# Designing a nanobody against a Herelleviridae nuclease

The target is a nuclease from Herelleviridae sp., possibly a single domain of it: MGRPEHYVEGYLVDECRRRGWWTAKFTSPGMRGVPDQIIVTPKRTCFVETKSDVGSVRRQQIRVITMMRRAGAHVYVAHTRADVDAIIEELSTYNQI

The starting binder is a nanobody, numbered sequentially along its chain: QVQLQESGGGLVQAGGSLRLSCAASGRTISRYAVGWFRQAPGKEREFVAAISRDGDNTYDADSVKGRFAISRDNAKNTVYLQMNSLKPEDTAVYYCAAPVAGLDGGDEDWFDYWGQGTQVTVSS

Here is the predicted structure of the unmutated complex.
């Protein structure tokens, strides 16, 4: 699917808000390549990088996400709405919904 | 949560073949890209092969290219690793693994669910 990044990102945000979960853009002035979104649920805080279907995770983003995951962070990448559904389902499982 | 279980390991002579299976419970394997990793005693776990959710894309480590083939049969809820022309250096515990979402890296840090492992021993 050659859909724009807004298509995936907006869906993620909407699905999180529907469930009462807190979301915000995530930025780091001193570090390029951090994931776009932070999501807070009762049982798990995670980060999500959303990409268009034709967009790839850039090498710097791969490096940052790998380091964050090695440090214990929950970080996911979503290229499609189906990827968002998988992430939402994982978060729902931890929150028992 | 998905639970992954490997099977098909064992003892085999060099030059022989084995087929490993990765089966899922709790959720169907069709929801996941799947990777195989291996770990020999005293070594770091290393990537072997991966297959996309729909099976259209496969990836192999250089050390197994041409000898191992990953495949999936979503109707049987199983991912396979066909291992041919086995060498003593292939001796390891083999693990299947899956990420929560899409696969963007081959590093083990990108995989969230892990099987218990199955031993493959290749004798000279």

Every structure and every effect on binding described here comes from a model's predictions, and none has been measured.

## CDR3 side chains facing the target's helices

What happens if the binder's Y113, in CDR3, loses its side chain through the substitution Y113->G? Predicted binding is greatly reduced compared with the starting design, which is our template, the best design so far and the one each round builds on. The tyrosine forms a hydrogen bond with E90 on a target helix, and with glycine the model cannot place the binder reliably. Glycine removes both the hydroxyl and the ring and also loosens the backbone, so any of these could matter. The template keeps Y113.

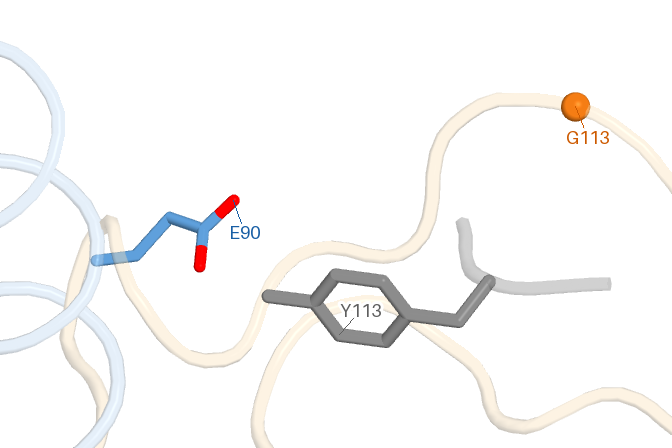
Y113->G is laid onto the template's pose near the target's E90, with the old side chain in gray, the new residue in orange and target residues in blue. Throughout, dashed lines are the polar contacts of just the one model drawn; only those that persist from model to model count as bonds in the text.

Next door in CDR3, what does D112->E do? It is predicted to weaken binding severely. The binder's aspartate makes a salt bridge with the target's R69, and the glutamate variant has no dependable pose. Both side chains are negative, but glutamate is one methylene longer, which suggests that the placement of the charge matters here as well as its sign. D112 stays.

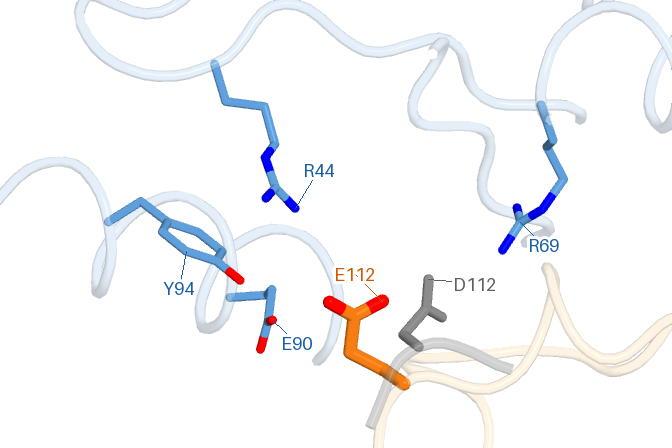
D112->E is shown with the target's R44, R69, E90 and Y94.

How does the binder respond to V100->I, near the start of CDR3? The calculation strongly disfavors it. The binder's V100 nestles against the ring of the target's Y76 and the helical residues I87 and E90. Isoleucine keeps valine's branched, nonpolar character and adds just one carbon, yet the binder's position becomes uncertain. A plausible reading is that valine already fills the available space, and it remains in the template.

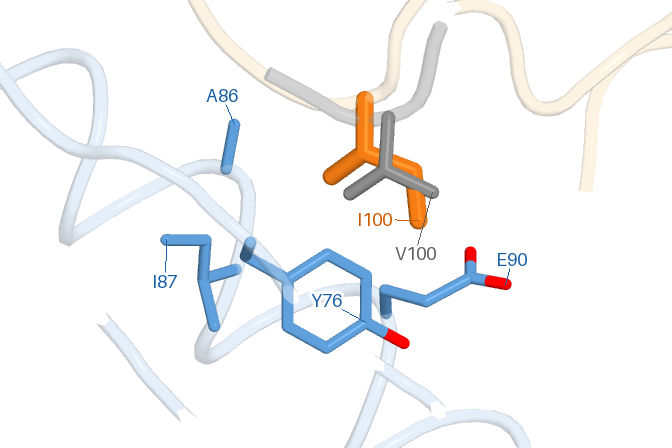
V100->I is shown among the target's Y76, A86, I87 and E90.

What about exchanging one hydrophobic CDR3 residue for another with W110->I? This variant is predicted to bind far worse. The binder's tryptophan lies against the target's I62, I65 and V77 and forms a hydrogen bond with T66. Its broad indole ring can cover a nonpolar patch while offering a polar NH, whereas isoleucine has neither the area nor a side-chain donor. That may be why the model finds no convincing arrangement for the variant, and W110 is retained.

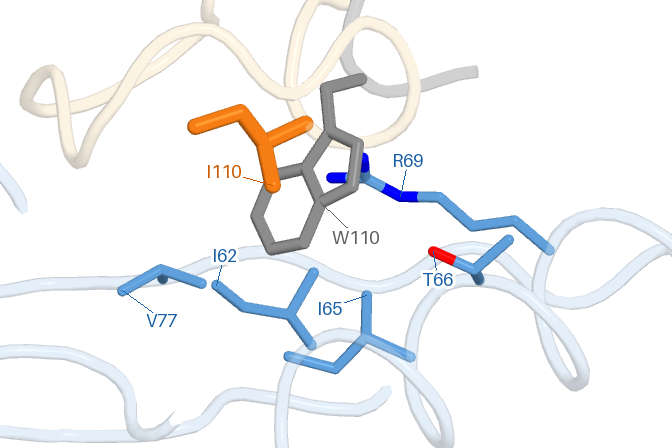
W110->I is shown with the target's I62, I65, T66, R69 and V77.

Back at binder position 100, how does V100->L fare? Predicted binding is reduced, plainly though less drastically than with isoleucine. Valine's contacts with the target's Y76, I87 and E90 again give way to an uncertain pose. Leucine branches farther from the backbone than isoleucine does, but it carries the same extra carbon, so a different shape apparently does not make up for the added bulk. The template is unchanged.

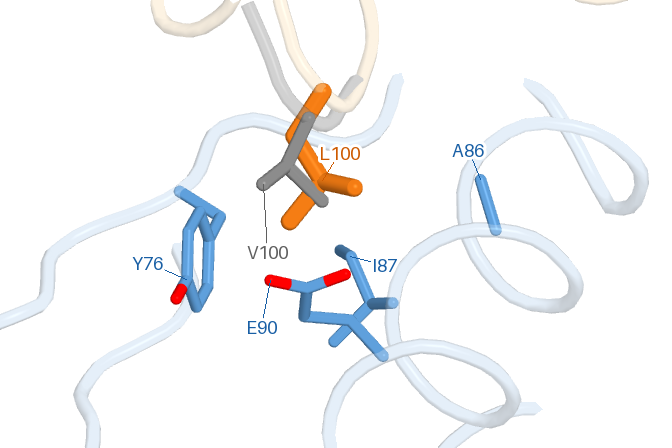
V100->L is shown among the target's Y76, A86, I87 and E90.

And with an aromatic ring at the same position, V100->F? The substitution is predicted to be very harmful. In principle phenylalanine could stack against the target's Y76, but the model gives no trustworthy complex in which to look for that. With each larger side chain falling behind valine, the space between the target's Y76, I87 and E90 seems to be tight. Valine holds its place.

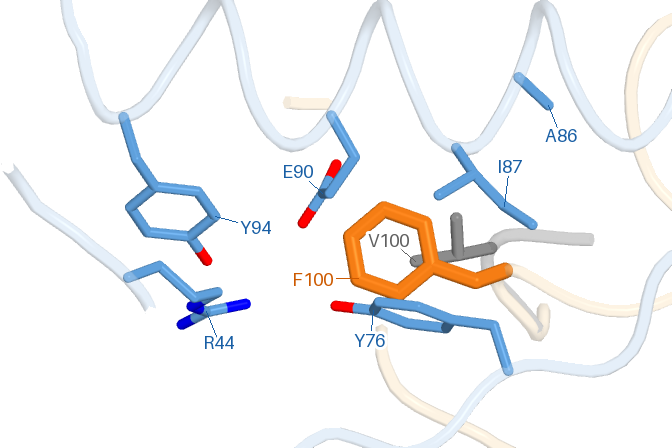
V100->F is laid onto the template's pose, with the target's R44, Y76, A86, I87, E90 and Y94 drawn.

## The middle of CDR3

What follows from giving the binder's G106 a side chain, through G106->L? Predicted binding is greatly improved. Neither the glycine nor the leucine makes a steady contact with the target, so the contacts do not explain this result. Leucine allows fewer backbone conformations than glycine and might help hold the long loop in a suitable shape, though that is conjecture. The variant with L106 becomes the template.

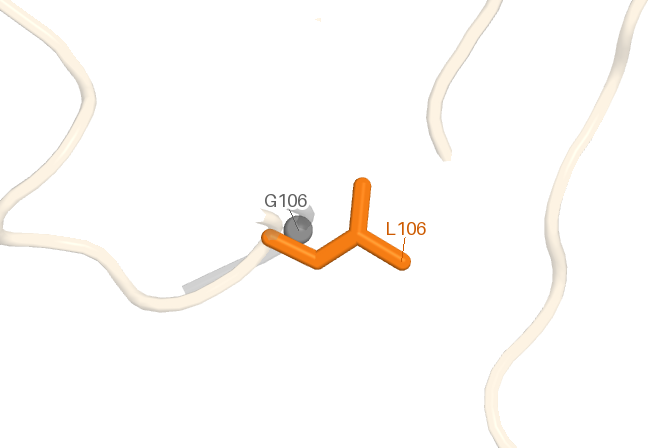
G106->L is shown in close-up, with no target residue near enough to be drawn.

What if the charge at binder position 104 is reversed, with D104->R? The design is predicted to bind much worse. In the template, the aspartate rests against the target's V57 and V77 and forms a hydrogen bond with H79, which sits in a loop. With arginine, the model cannot settle on a pose. A long, positive side chain is probably a poor match for a spot that accommodates a short hydrogen-bond acceptor, especially with the target's R58 in the neighborhood. D104 is kept.

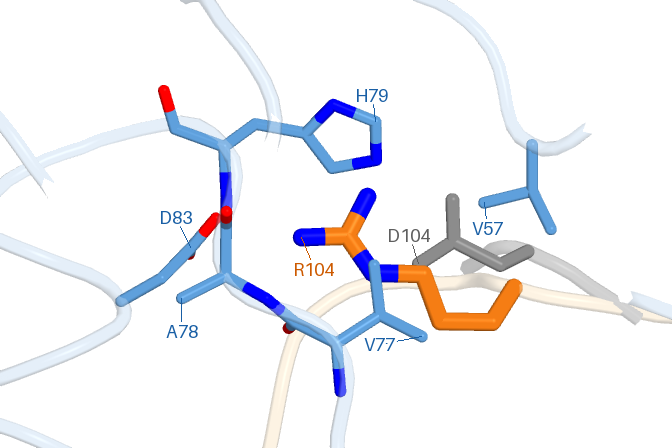
D104->R is laid onto the template's pose, with the target's V57, V77, A78, H79 and D83 drawn.

How does the same position take D104->E, which keeps the charge? This substitution is disfavored by the calculation, though less heavily than arginine. The binder's glutamate still touches the target's V57 and V77 and still forms a hydrogen bond with H79, giving up only the close packing against that histidine. The longer side chain may fit a little less neatly in this template, but so small a difference in contacts is not a firm explanation. The aspartate stays.

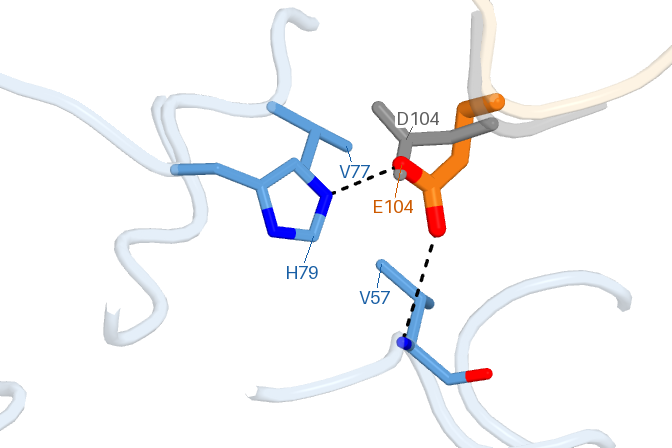
D104->E is shown with the target's V57, V77 and H79.

Farther along CDR3, what comes of D109->I? It is predicted to strengthen binding. The binder's aspartate leans on the target's R70 and makes a salt bridge with it, while its backbone forms a hydrogen bond with R69. Isoleucine gives up the salt bridge, keeps the backbone bond, and lies against the target's T66, R69 and R70. Arginine has a stretch of nonpolar carbons below its charged tip, and covering these may be worth more than an exposed ion pair. I109 joins L106 in the template.

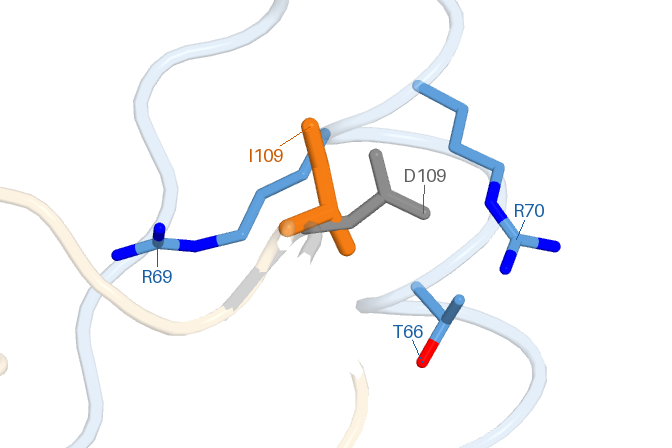
D109->I is shown with the target's T66, R69 and R70.

## CDR2 and the flanks of CDR3

What is the effect of A101->H, in the binder's CDR3? Predicted binding is reduced. In the current template the alanine touches the target's D83, and histidine touches the same residue without gaining a hydrogen bond or salt bridge. The contacts therefore say little about the cause. One possibility is that a bulky polar ring is awkward to fit so close to the helix and earns nothing in return. The template keeps A101.

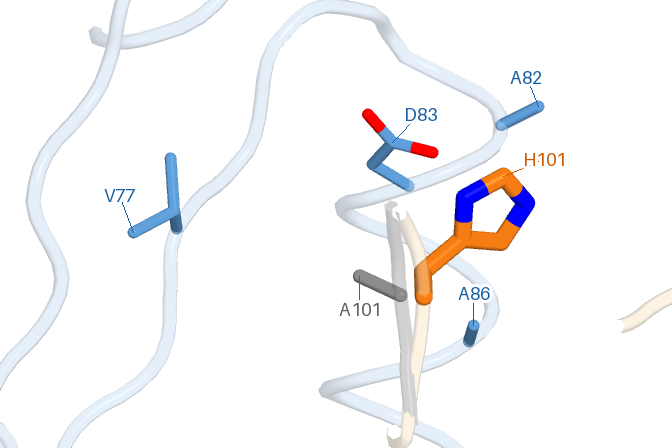
A101->H is shown with the target's V77, A82, D83 and A86.

What happens when binder position 100 becomes smaller and polar, with V100->S? The calculation disfavors this by a wide margin. Valine in this template contacts the target's Y76, A86, I87 and E90, while serine only grazes Y76. The binder's neighboring A101 also loses its contact with the target's D83. Taken with the isoleucine, leucine and phenylalanine variants, this points to a site that needs nonpolar filling but has room for little more than valine. V100 is carried forward.

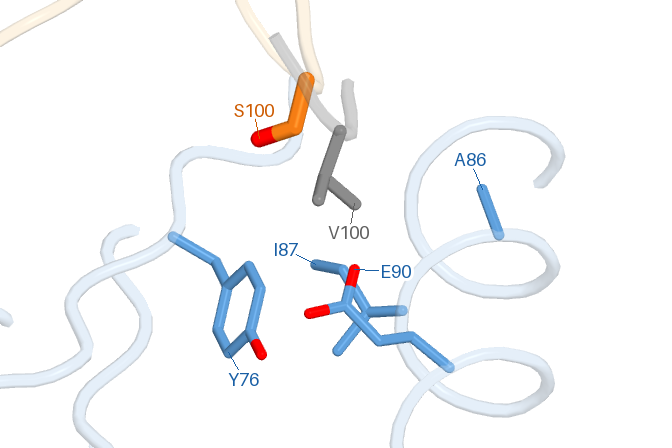
V100->S is shown among the target's Y76, A86, I87 and E90.

Over in the binder's CDR2, what does R53->I bring? Predicted binding is essentially unchanged. The arginine makes a salt bridge with the target's D83, and isoleucine has no lasting contact with the target at all. This ion pair seems to contribute little overall, perhaps because water competes well for both charges, so seeing a salt bridge in a model is no proof that it matters. With no gain from the substitution, the template retains R53.

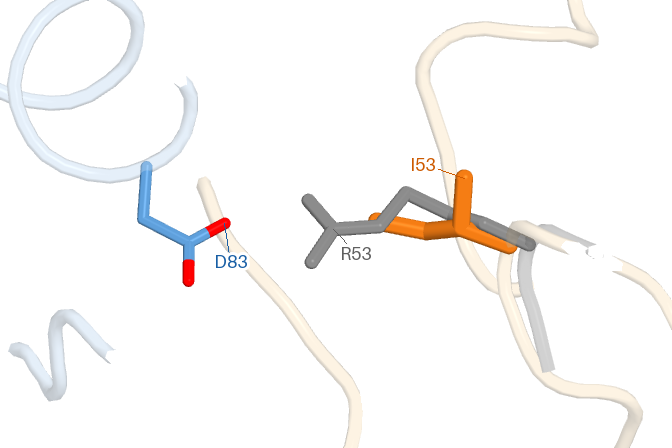
R53->I is shown with the target's D83.

How does D112->L, which makes that CDR3 position nonpolar, turn out? It is predicted to weaken binding greatly. The salt bridge with the target's R69 disappears, the leucine settles against the target's Y76 instead, and the binder shifts its pose. The binder's I109 picks up the target's I62 and I65, but its R53 loses the bridge to D83, its V100 loses E90, and its D104 leaves V57 and comes near the like-charged D83.

The larger aliphatic side chain thus does no better than glutamate, and together these variants suggest that a short acid at binder position 112 helps hold the pose in register. Leucine resembles the isoleucine accepted at position 109, yet trading an aspartate for a hydrophobic residue evidently depends on where it sits. D112 remains.

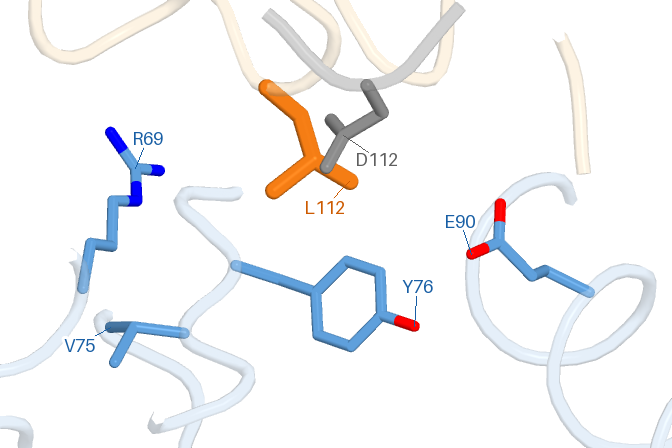
D112->L is shown with the target's R69, V75, Y76 and E90.

## The base and center of CDR3

At the beginning of the binder's CDR3, what does P99->V do? The variant is predicted to bind better. Proline has no steady contact with the target, and valine only brushes the target's R69, so most of the change in contacts occurs elsewhere. In CDR1, the binder's R31 now lies against the target's A86 and E89. The binder's R27 gives up its packing and salt bridge with E89 and moves against T93, which the binder's Q1 no longer touches.

Replacing proline's ring may let the base of CDR3 adjust and seat the binder differently along this helix, though the contacts cannot establish that. V99 enters the template alongside L106 and I109.

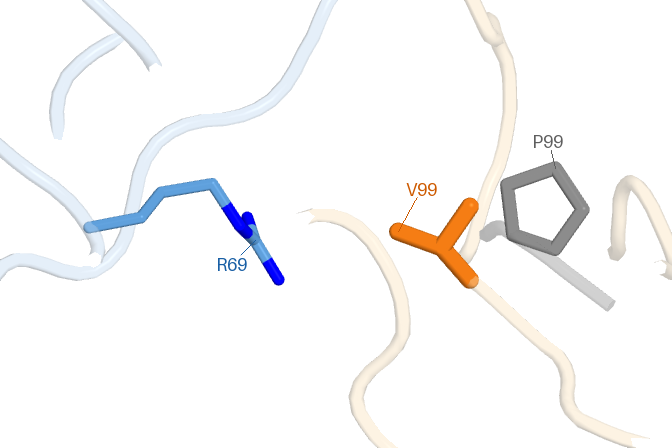
P99->V is shown with the target's R69.

In this updated template, what does D104->E do? This time it is predicted to be harmless, with no clear gain either. The binder's aspartate now makes a salt bridge with the target's R58, touches I62 and forms a hydrogen bond with H79. Glutamate keeps the salt bridge and rests against the target's V77 and H79, without the hydrogen bond, while the binder's W110 gains a contact with R69.

The same substitution was disfavored earlier, when the R58 bridge was absent. That bridge, which either acid can form, may make length less important here, and it shows why a result belongs to the template in which it was obtained. D104 stays.

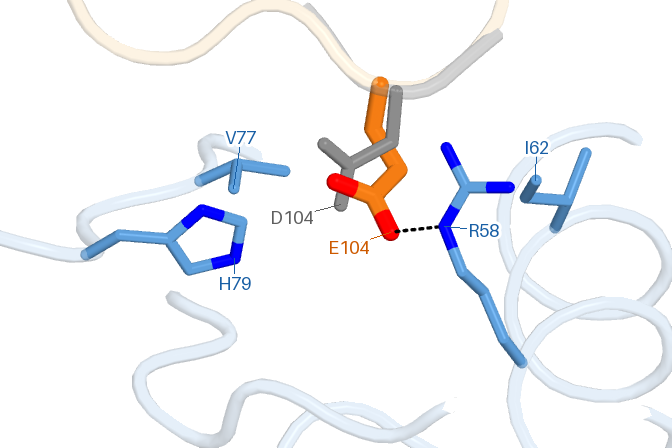
D104->E is shown with the target's R58, I62, V77 and H79.

What if the binder's Y113 becomes aliphatic, through Y113->L? Predicted binding is sharply reduced. In this template the tyrosine forms hydrogen bonds with the target's E90 and Y94 and also lies against E90, whereas leucine keeps no steady contact. The binder's Y32 loses its hydrogen bond and packing with E90 as well, and its R53 loses contact with the target's A82, although its D104 gains packing against V57 and H79. Since both glycine and leucine fall far short, the site appears to need tyrosine's reach and polar tip. Y113 is retained.

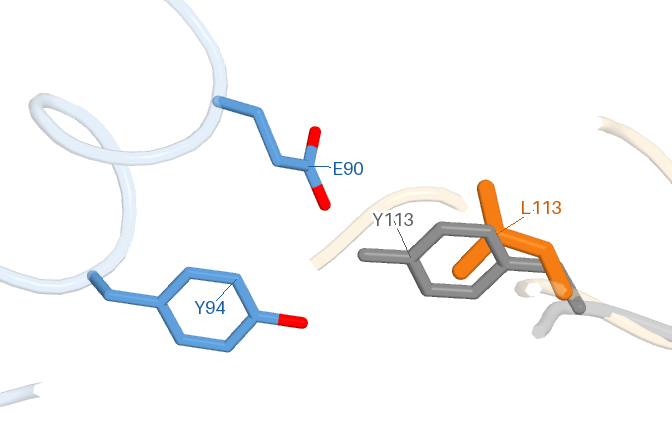
Y113->L is shown with the target's E90 and Y94.

How does the binder take V99->A, a trimming of that CDR3 side chain? The substitution is predicted to be harmful. Valine's glancing contact with the target's R69 is gone, the binder's Y32 loses its hydrogen bond and packing with E90, and its V100 loses contact with A86. The binder's D104 gains packing against the target's V57 and H79, but the design still falls behind. Because valine is favored over both proline and alanine, its branched side chain may itself support the neighboring loops, beyond any benefit of removing proline. V99 stays.

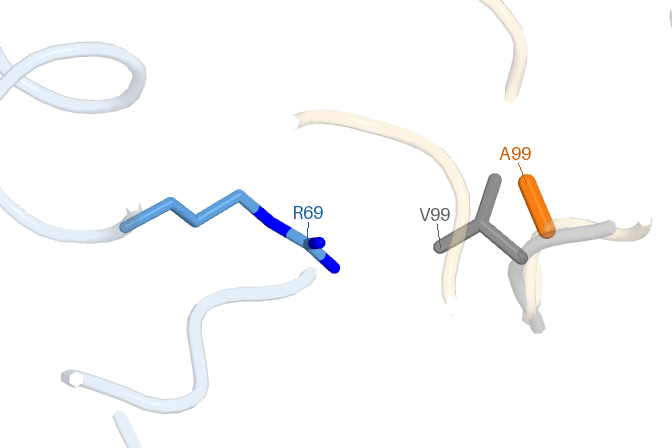
V99->A is shown with the target's R69.

## The whole interface

The best design carries P99->V, G106->L and D109->I, and it is predicted to bind far better than the starting nanobody, with a confidently modelled interface.

Its sequence is: QVQLQESGGGLVQAGGSLRLSCAASGRTISRYAVGWFRQAPGKEREFVAAISRDGDNTYDADSVKGRFAISRDNAKNTVYLQMNSLKPEDTAVYYCAAVVAGLDGLDEIWFDYWGQGTQVTVSS

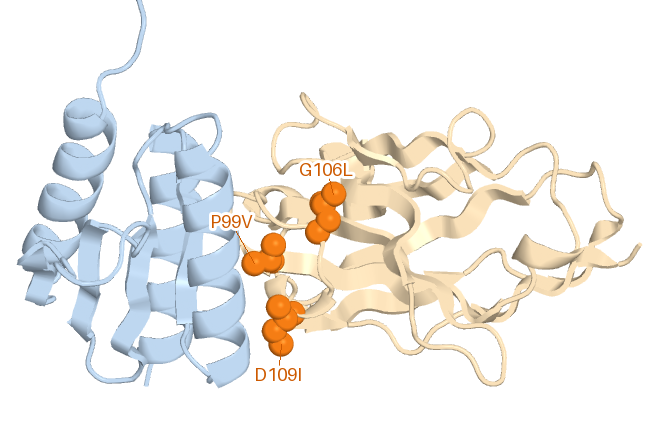
The whole final complex is shown with the target in pale blue, the binder in pale orange and the side chains that differ from the start as orange spheres.

What does this target want from a binder? The predictions favor a CDR3 that fits nonpolar side chains closely to the target's helices and the strand holding Y76 and V77. Binder position 100 calls for valine against the target's Y76, A86, I87 and E90, with a small alanine beside it at 101. Position 110 favors tryptophan, which covers the target's I62, I65 and V77 and forms a hydrogen bond with T66. At 109, isoleucine against the target's R69 and R70 is preferred to aspartate.

Around these, the calculation favors well-placed polar groups on the binder: aspartate at 112 for the target's R69, tyrosine at 113 for E90 and Y94, and an acid at 104 for R58 and H79, with aspartate the safer choice. The binder's R53 salt bridge appears dispensable, while the contacts made by its CDR1, G102 and D107 remain untested. Valine at 99 and leucine at 106 are favored despite little or no contact with the target, possibly because they shape the loop.

The predictions argue against making the binder's V100 larger or polar, putting histidine at 101 or arginine at 104, trimming V99 to alanine, lengthening or neutralizing D112, and giving up the aromatic side chains of W110 and Y113.